The target was a helix-turn-helix domain-containing protein from Pseudomonadota, possibly a single domain of it: MEVAHLNQKQLAVRWCISEATLERWRSAGIGPKFLKLCGRALYRQADIEAYEESCLATSTKTVVAQVSVS

The starting binder was a nanobody: EVQLVESGGGLVQPGGSLRLSCAASGFTSGPYFDSWVRQAPGKGLEWVSYINSGGTYTNYADSVKGRFTISRDNSKNTLYLQMNSLRAEDTASYYCARVDLEYPSFKVWGQGTLVTVSS

In silico complex, binder last:
Amino acid sequence: MEVAHLNQKQLAVRWCISEATLERWRSAGIGPKFLKLCGRALYRQADIEAYEESCLATSTKTVVAQVSVS
Amino acid sequence: EVQLVESGGGLVQPGGSLRLSCAASGFTSGPYFDSWVRQAPGKGLEWVSYINSGGTYTNYADSVKGRFTISRDNSKNTLYLQMNSLRAEDTASYYCARVDLEYPSFKVWGQGTLVTVSS
């Protein structure tokens, strides 16, 4: 079942963090893009995945890691 | 600090199966994903799969969907990659990596384990 958007609680569960952490991240400009609807944050599935892949540093399949990888 | 050690690589025939393990020691504060990344000879790094710290969310590269399964056993602090229906193009060094979601430039990498798929 595909979900187009996740609310704050759902994303917190996915990432194993508190909702307070997500609130702090939004204020600090950390994390995926979000939408505000009726005072609530919503996250598009594609934006969540884009953030996760950017954290992996290899989302394009052609990135060469630095020598510090042993 | 955390350290990651991969094991389980080896030589396997096409169509065969292999399970890789990644033992983690130490703890990571903050939110993270654990991942498998591979590098075929003469190629760049390719992410294969990742899993959240709780083991409830997983994702896979299209090239391995349906053949590989990532899992974890938090009682043993160990990450697994079950590889089925192996093909010659799966030949690569496989690395586990722990990626901090708040500070993604900070990553911990294992030393890698070689998987060779050859008849």

The site was largely helical. It offered the target's nonpolar Trp15, Trp25, Cys55 and Leu56, its charged Arg14 and Glu52, and a loop bearing Cys16 and Ile17. The nanobody met it with all three binding loops (CDR1 to CDR3) and part of its framework. Residues are numbered sequentially along each chain, not by an antibody scheme. Structures and outcomes alike were computed rather than measured, each effect coming from a comparison of how predicted interfaces scored.

The first candidate changed phenylalanine 33 to histidine and lysine 107 to tryptophan, and was a poorer predicted binder than the start. In CDR1, Phe33 had rested against the target's Trp15 and Glu52, while Lys107 in CDR3 had touched target Leu56 and hydrogen-bonded to the backbone of Cys55. The variant could not be placed reliably, and neither swap could be blamed alone.

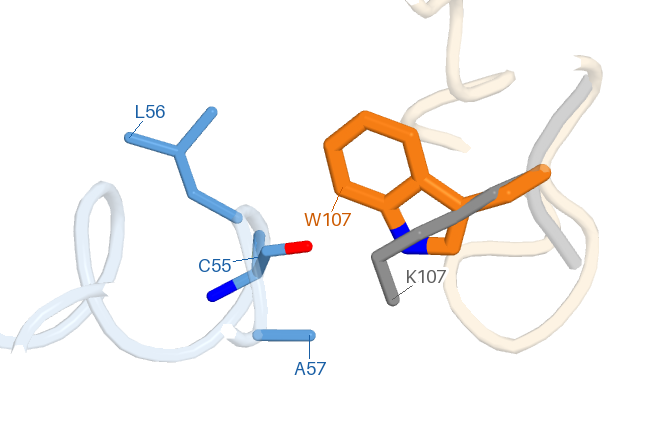
Lysine 107 to tryptophan is laid onto the earlier pose, with the old side chain gray, the new one orange, and target Cys55, Leu56 and Ala57 blue. Throughout, dashed lines are the polar contacts of just the one model drawn; the text counts only contacts that most of the models share.

Swapping serine 53 to glycine and leucine 101 to arginine was predicted to impair binding. Ser53 in CDR2 had only grazed target Cys16, but Leu101 in CDR3 had lain against target Trp15 and Cys55, its backbone hydrogen-bonded to Tyr51. A charge on that nonpolar patch was a plausible cause, though not an isolated one.

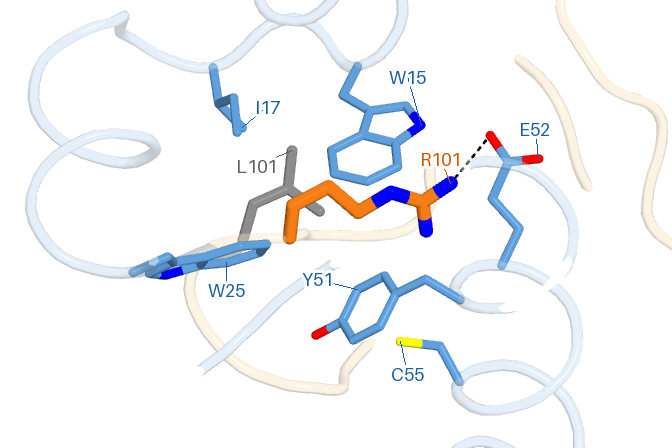
Leucine 101 to arginine is shown near target Trp15, Tyr51 and Cys55.

Tyrosine 57 to glutamate, in CDR2, was inferior by the score. The tyrosine had both leaned on target Arg14 and hydrogen-bonded to it. Glutamate could in principle pair with arginine, yet no dependable arrangement emerged, suggesting that the broad ring was worth more than an opposite charge.

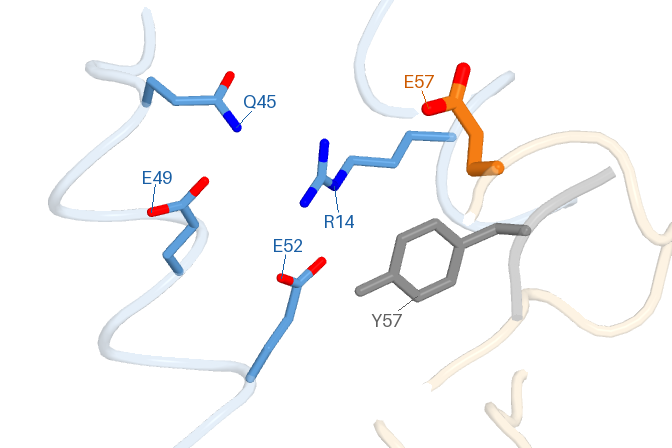
Tyrosine 57 to glutamate appears with target Arg14, Glu49 and Glu52.

Phenylalanine 33 to isoleucine, with glutamate 102 to alanine, left predicted binding about the same. The nanobody shifted, and Ile33 met target Leu56 in place of Trp15 and Glu52, while the binder's Val99 lost its contact with that leucine. In CDR3, Ala102 kept the glutamate's contact with target Trp25 but not with Ile30. The starting design remained the current lead.

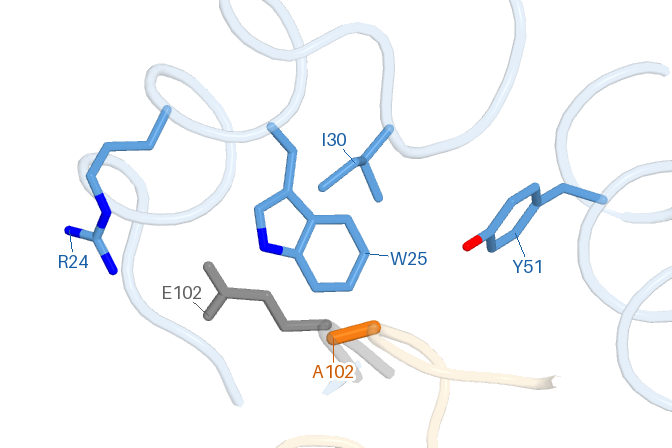
Glutamate 102 to alanine is shown beside target Arg24, Trp25 and Ile30.

Serine 35 to arginine was expected to reduce affinity. This small CDR1 residue had scarcely reached target Leu56, and a long, charged replacement may have been hard to accommodate beside that hydrocarbon side chain. The modelled complex was too uncertain to confirm this.

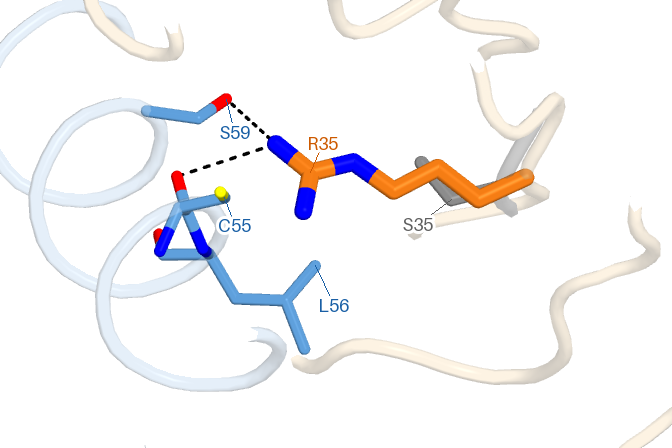
Serine 35 to arginine appears near target Cys55, Leu56 and Ser59.

Changing tyrosine 57 to arginine and glutamate 102 to arginine gave a poorer predicted binder. One swap replaced the ring on target Arg14 with a like charge, and the other reversed the charge next to target Trp25 and Ile30. Either could have unsettled the complex.

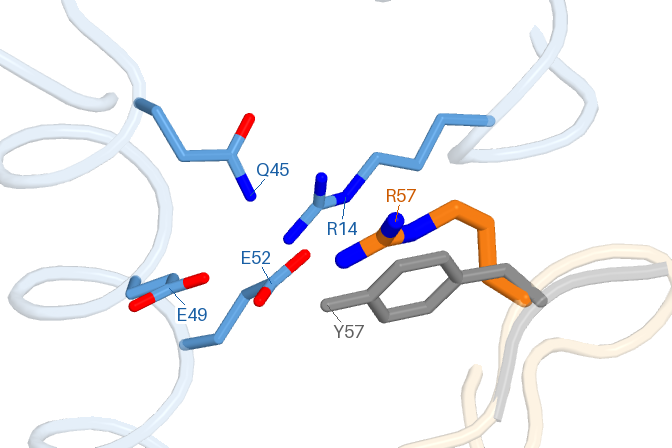
Tyrosine 57 to arginine is overlaid on the earlier pose near target Arg14 and Glu49.

A pair of CDR2 swaps, tyrosine 50 to aspartate and glycine 54 to tryptophan, was predicted to impair binding. Tyr50 had covered the target's Glu52 and Leu56 and hydrogen-bonded to the former, whereas Gly54 had just brushed target Cys16. Repulsion between carboxylates was one possible cause, and the added bulk another.

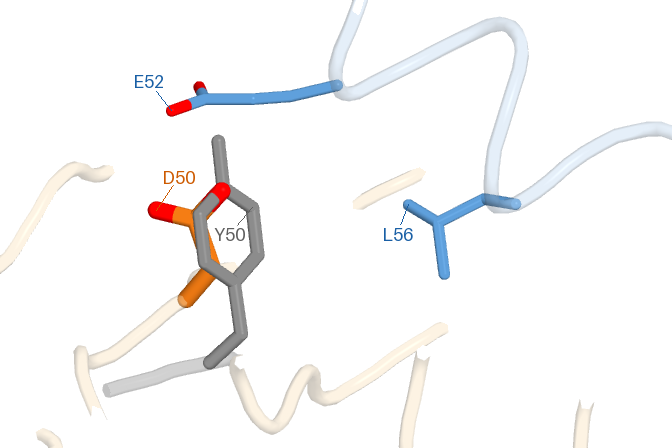
Tyrosine 50 to aspartate is drawn with target Glu52 and Leu56.

Serine 53 to leucine made no clear difference to the score. Leucine made fuller contact with target Cys16, and the binder's Glu102 gained a hydrogen bond to target Trp25, but its Val99 parted from target Leu56. Gains and losses may have cancelled, and the swap was not kept.

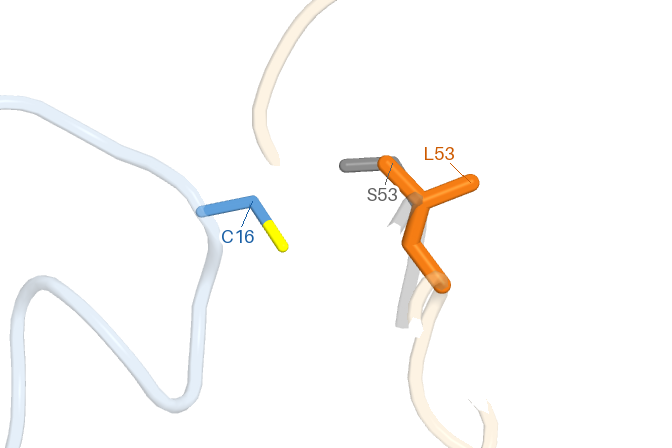
Serine 53 to leucine is shown beside target Cys16.

The candidate combining tyrosine 50 to arginine with tyrosine 57 to leucine was inferior by the score. It gave up the rings that had lain against and hydrogen-bonded to target Glu52 and Arg14, and it found no settled placement. The chance of a salt bridge to that glutamate apparently did not compensate.

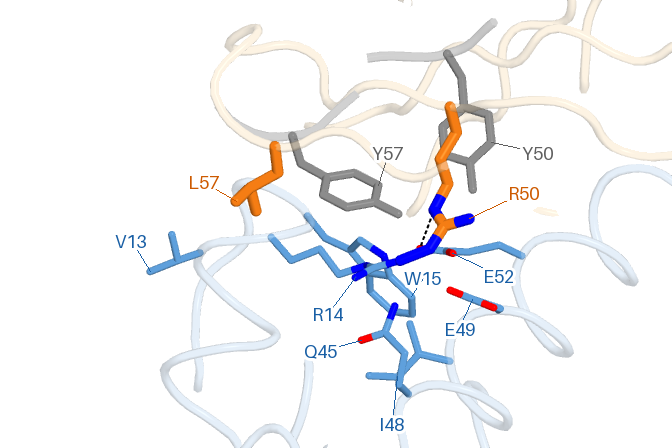
Tyrosine 50 to arginine and tyrosine 57 to leucine appear with target Arg14, Trp15 and Glu52.

On its own, tyrosine 50 to asparagine was expected to reduce affinity. Asparagine can form hydrogen bonds but offers far less surface than the ring that had spanned target Glu52 and Leu56, so polarity alone seemed insufficient here.

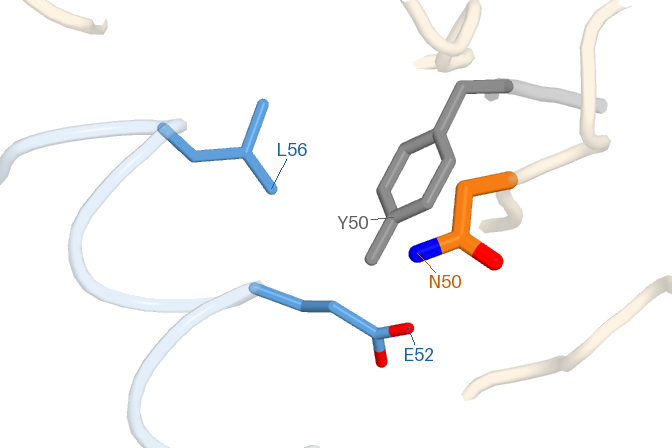
Tyrosine 50 to asparagine is shown near target Glu52 and Leu56.

Leucine 101 to threonine yielded a poorer predicted binder. The hydrogen bond to target Tyr51 had come from the backbone, which threonine shares. The likelier cost was a shorter, more polar side chain facing target Trp15 and Cys55.

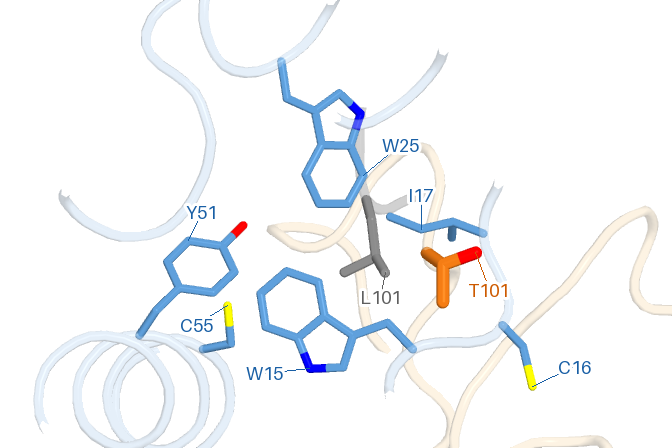
Leucine 101 to threonine appears among target Trp15, Tyr51 and Cys55.

With leucine 101 to tryptophan, predicted binding was essentially unchanged. The large ring kept leucine's partners and added target Trp25 and Glu52, and the binder's Lys107 gained a hydrogen bond to the backbone of target Ala57. As the nanobody shifted, however, its Phe33 moved from target Trp15 and Glu52 to Cys55 and Leu56, and its Val99 left that leucine. Extra bulk appeared tolerated but unrewarded, and the current lead stood.

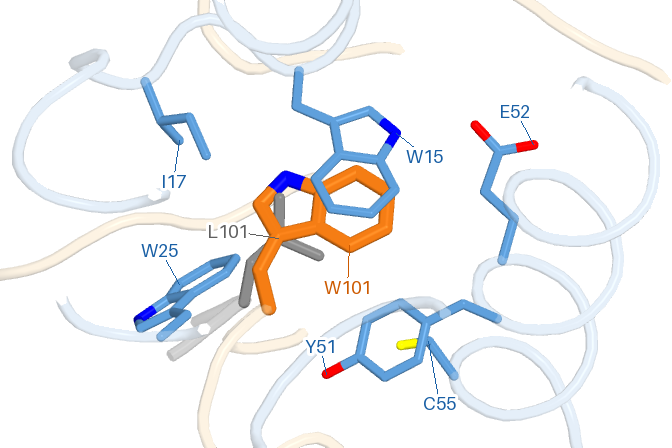
Leucine 101 to tryptophan is drawn with target Trp15, Trp25, Glu52 and Cys55.

Together, phenylalanine 33 to glycine and leucine 101 to alanine were predicted to impair binding severely. Both original side chains had pressed against target Trp15, so trimming them at once probably removed much of the hydrophobic contact around it.

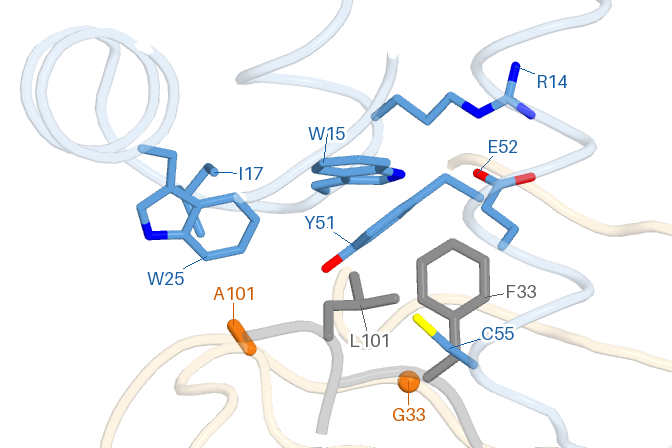
Leucine 101 to alanine and phenylalanine 33 to glycine are overlaid on the earlier pose near target Trp15, Glu52 and Cys55.

Tyrosine 50 to phenylalanine, with threonine 58 to serine, produced a better predicted binder, which became the current lead. In a shifted pose, Phe50 still covered target Glu52 and Leu56 without the hydrogen bond, suggesting that the hydroxyl was dispensable. Position 58 in CDR2 made no lasting target contact before or after, and the binder's Val99 lost target Leu56. The contacts did not explain the gain.

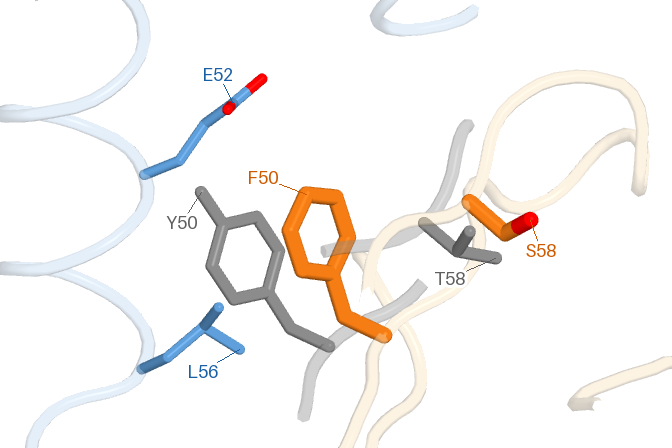
Tyrosine 50 to phenylalanine and threonine 58 to serine appear with target Glu52 and Leu56.

Against this lead, phenylalanine 50 to valine was far inferior by the score. Valine is nonpolar but was probably too short to bridge target Glu52 and Leu56. Every candidate lacking an aromatic ring at this position had fared worse.

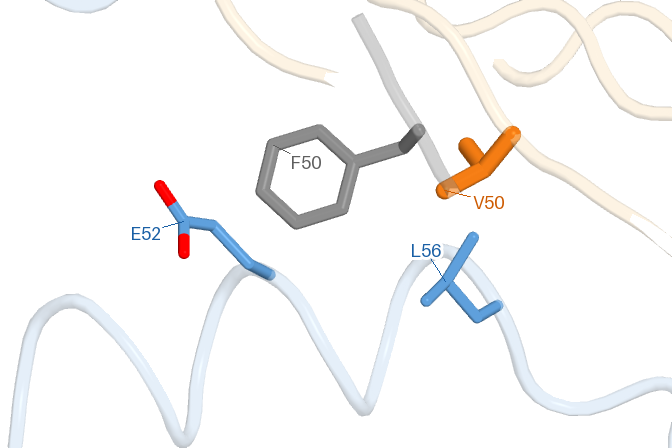
Phenylalanine 50 to valine is shown beside target Glu52 and Leu56.

Phenylalanine 33 to leucine and tyrosine 57 to tryptophan were together expected to enhance affinity, and both were carried forward. Leu33 retained target Glu52 but released Trp15, while Trp57 lay against target Arg14 without the former hydrogen bond. The pose shifted, bringing the binder's Val37 and Val99 onto target Leu56. Its Leu101 traded target Cys55 for Trp25, and its Leu45 left target Thr58. A broad indole ring often suits arginine, but the two swaps could not be credited separately.

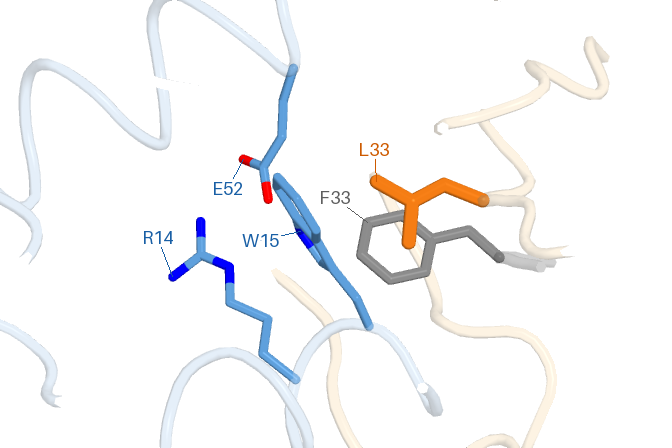
Phenylalanine 33 to leucine is drawn with target Arg14, Trp15 and Glu52.

Lysine 107 to serine was predicted to improve binding and joined the current lead. The lysine had by then only rested against target Leu56, and serine met target Ser59 instead. Elsewhere in CDR3, Pro104 gained target Thr58, Leu101 returned from target Trp25 to Cys55, and Glu102 lost target Ile30. The smaller residue may have let the loop settle more closely along the helix.

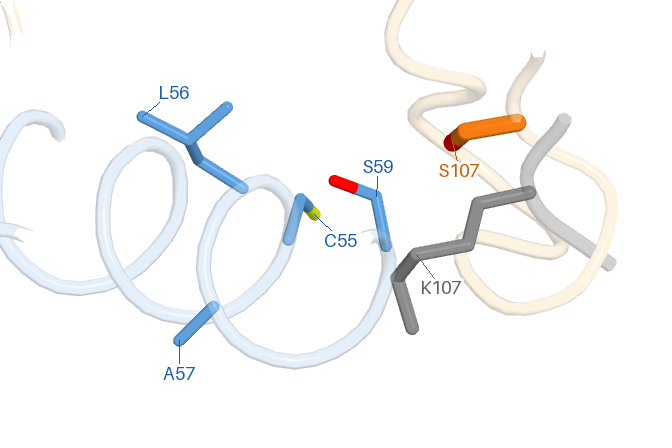
Lysine 107 to serine appears near target Cys55, Leu56 and Ser59.

Glutamate 102 to aspartate, with serine 107 to tyrosine, made a far poorer predicted binder. In the current lead, Glu102 formed a salt bridge with target Arg24 and touched Trp25, while Ser107 sat against target Ser59. The shorter acid may have fallen out of reach, or the ring may have crowded the helix, but no reliable structure distinguished these possibilities.

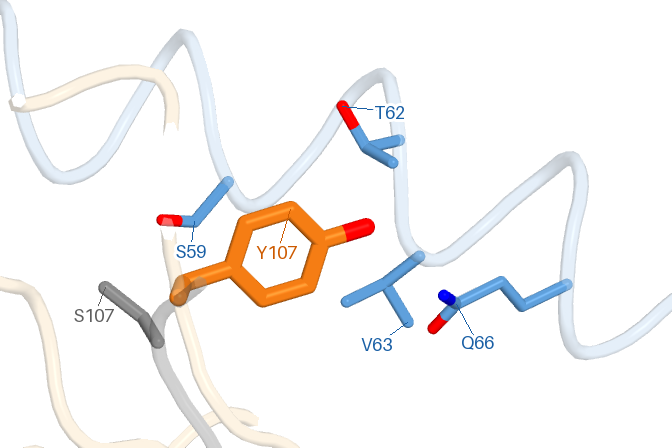
Serine 107 to tyrosine is shown with target Ser59, Thr62 and Val63.

Asparagine 52 to phenylalanine was expected to reduce affinity sharply. This CDR2 asparagine had hydrogen-bonded to the backbone of target Arg14 and nestled against Cys16. A phenyl ring cannot supply that bond and was possibly too large for the space.

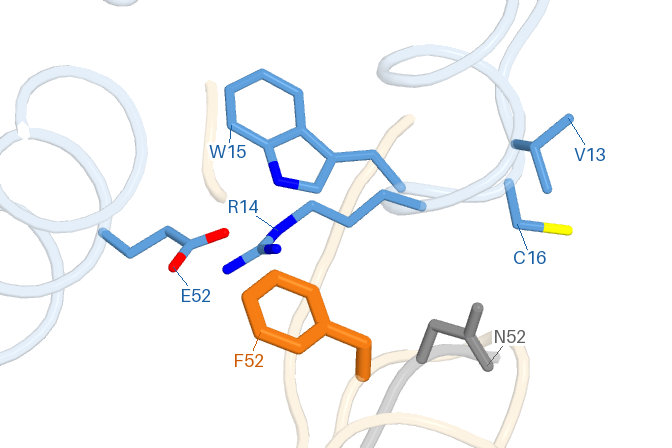
Asparagine 52 to phenylalanine appears beside target Arg14, Trp15 and Cys16.

The best design overall carried Leu33, Phe50, Trp57, Ser58 and Ser107. It was far superior to the start by the score, with an interface predicted at moderate confidence.

Its sequence was: EVQLVESGGGLVQPGGSLRLSCAASGFTSGPYLDSWVRQAPGKGLEWVSFINSGGTWSNYADSVKGRFTISRDNSKNTLYLQMNSLRAEDTASYYCARVDLEYPSFSVWGQGTLVTVSS

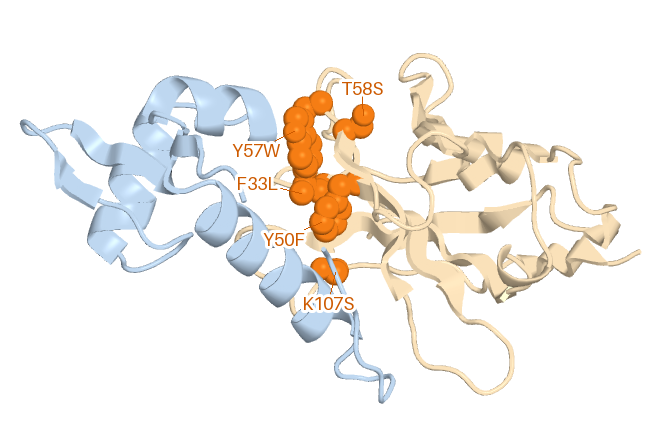
The whole final complex shows the target in pale blue, the binder in pale orange and the changed side chains as orange spheres.

The predictions favored a binder that covered the target's nonpolar helical surface. An aromatic ring at binder position 50 spanned target Glu52 and Leu56, with the binder's Val37, Trp47, Val99 and Trp109 gathered around the same leucine. Position 101 called for a sizeable hydrophobic side chain against target Trp15 and Cys55, and position 57 for an aromatic face on target Arg14. Position 33 accepted phenylalanine or, in paired swaps, isoleucine and leucine. Among the binder's polar residues, the predictions favored a small serine at 107 and keeping Asn52 on the target backbone. Glu102 paired with target Arg24, although its worth was never tested alone.

The changes to avoid, by these predictions, were removing the rings at binder positions 50 and 57, making 101 small or polar, and placing arginine at 35 or phenylalanine at 52. Large aromatic residues at 107 were also suspect, though they were tried only alongside other swaps.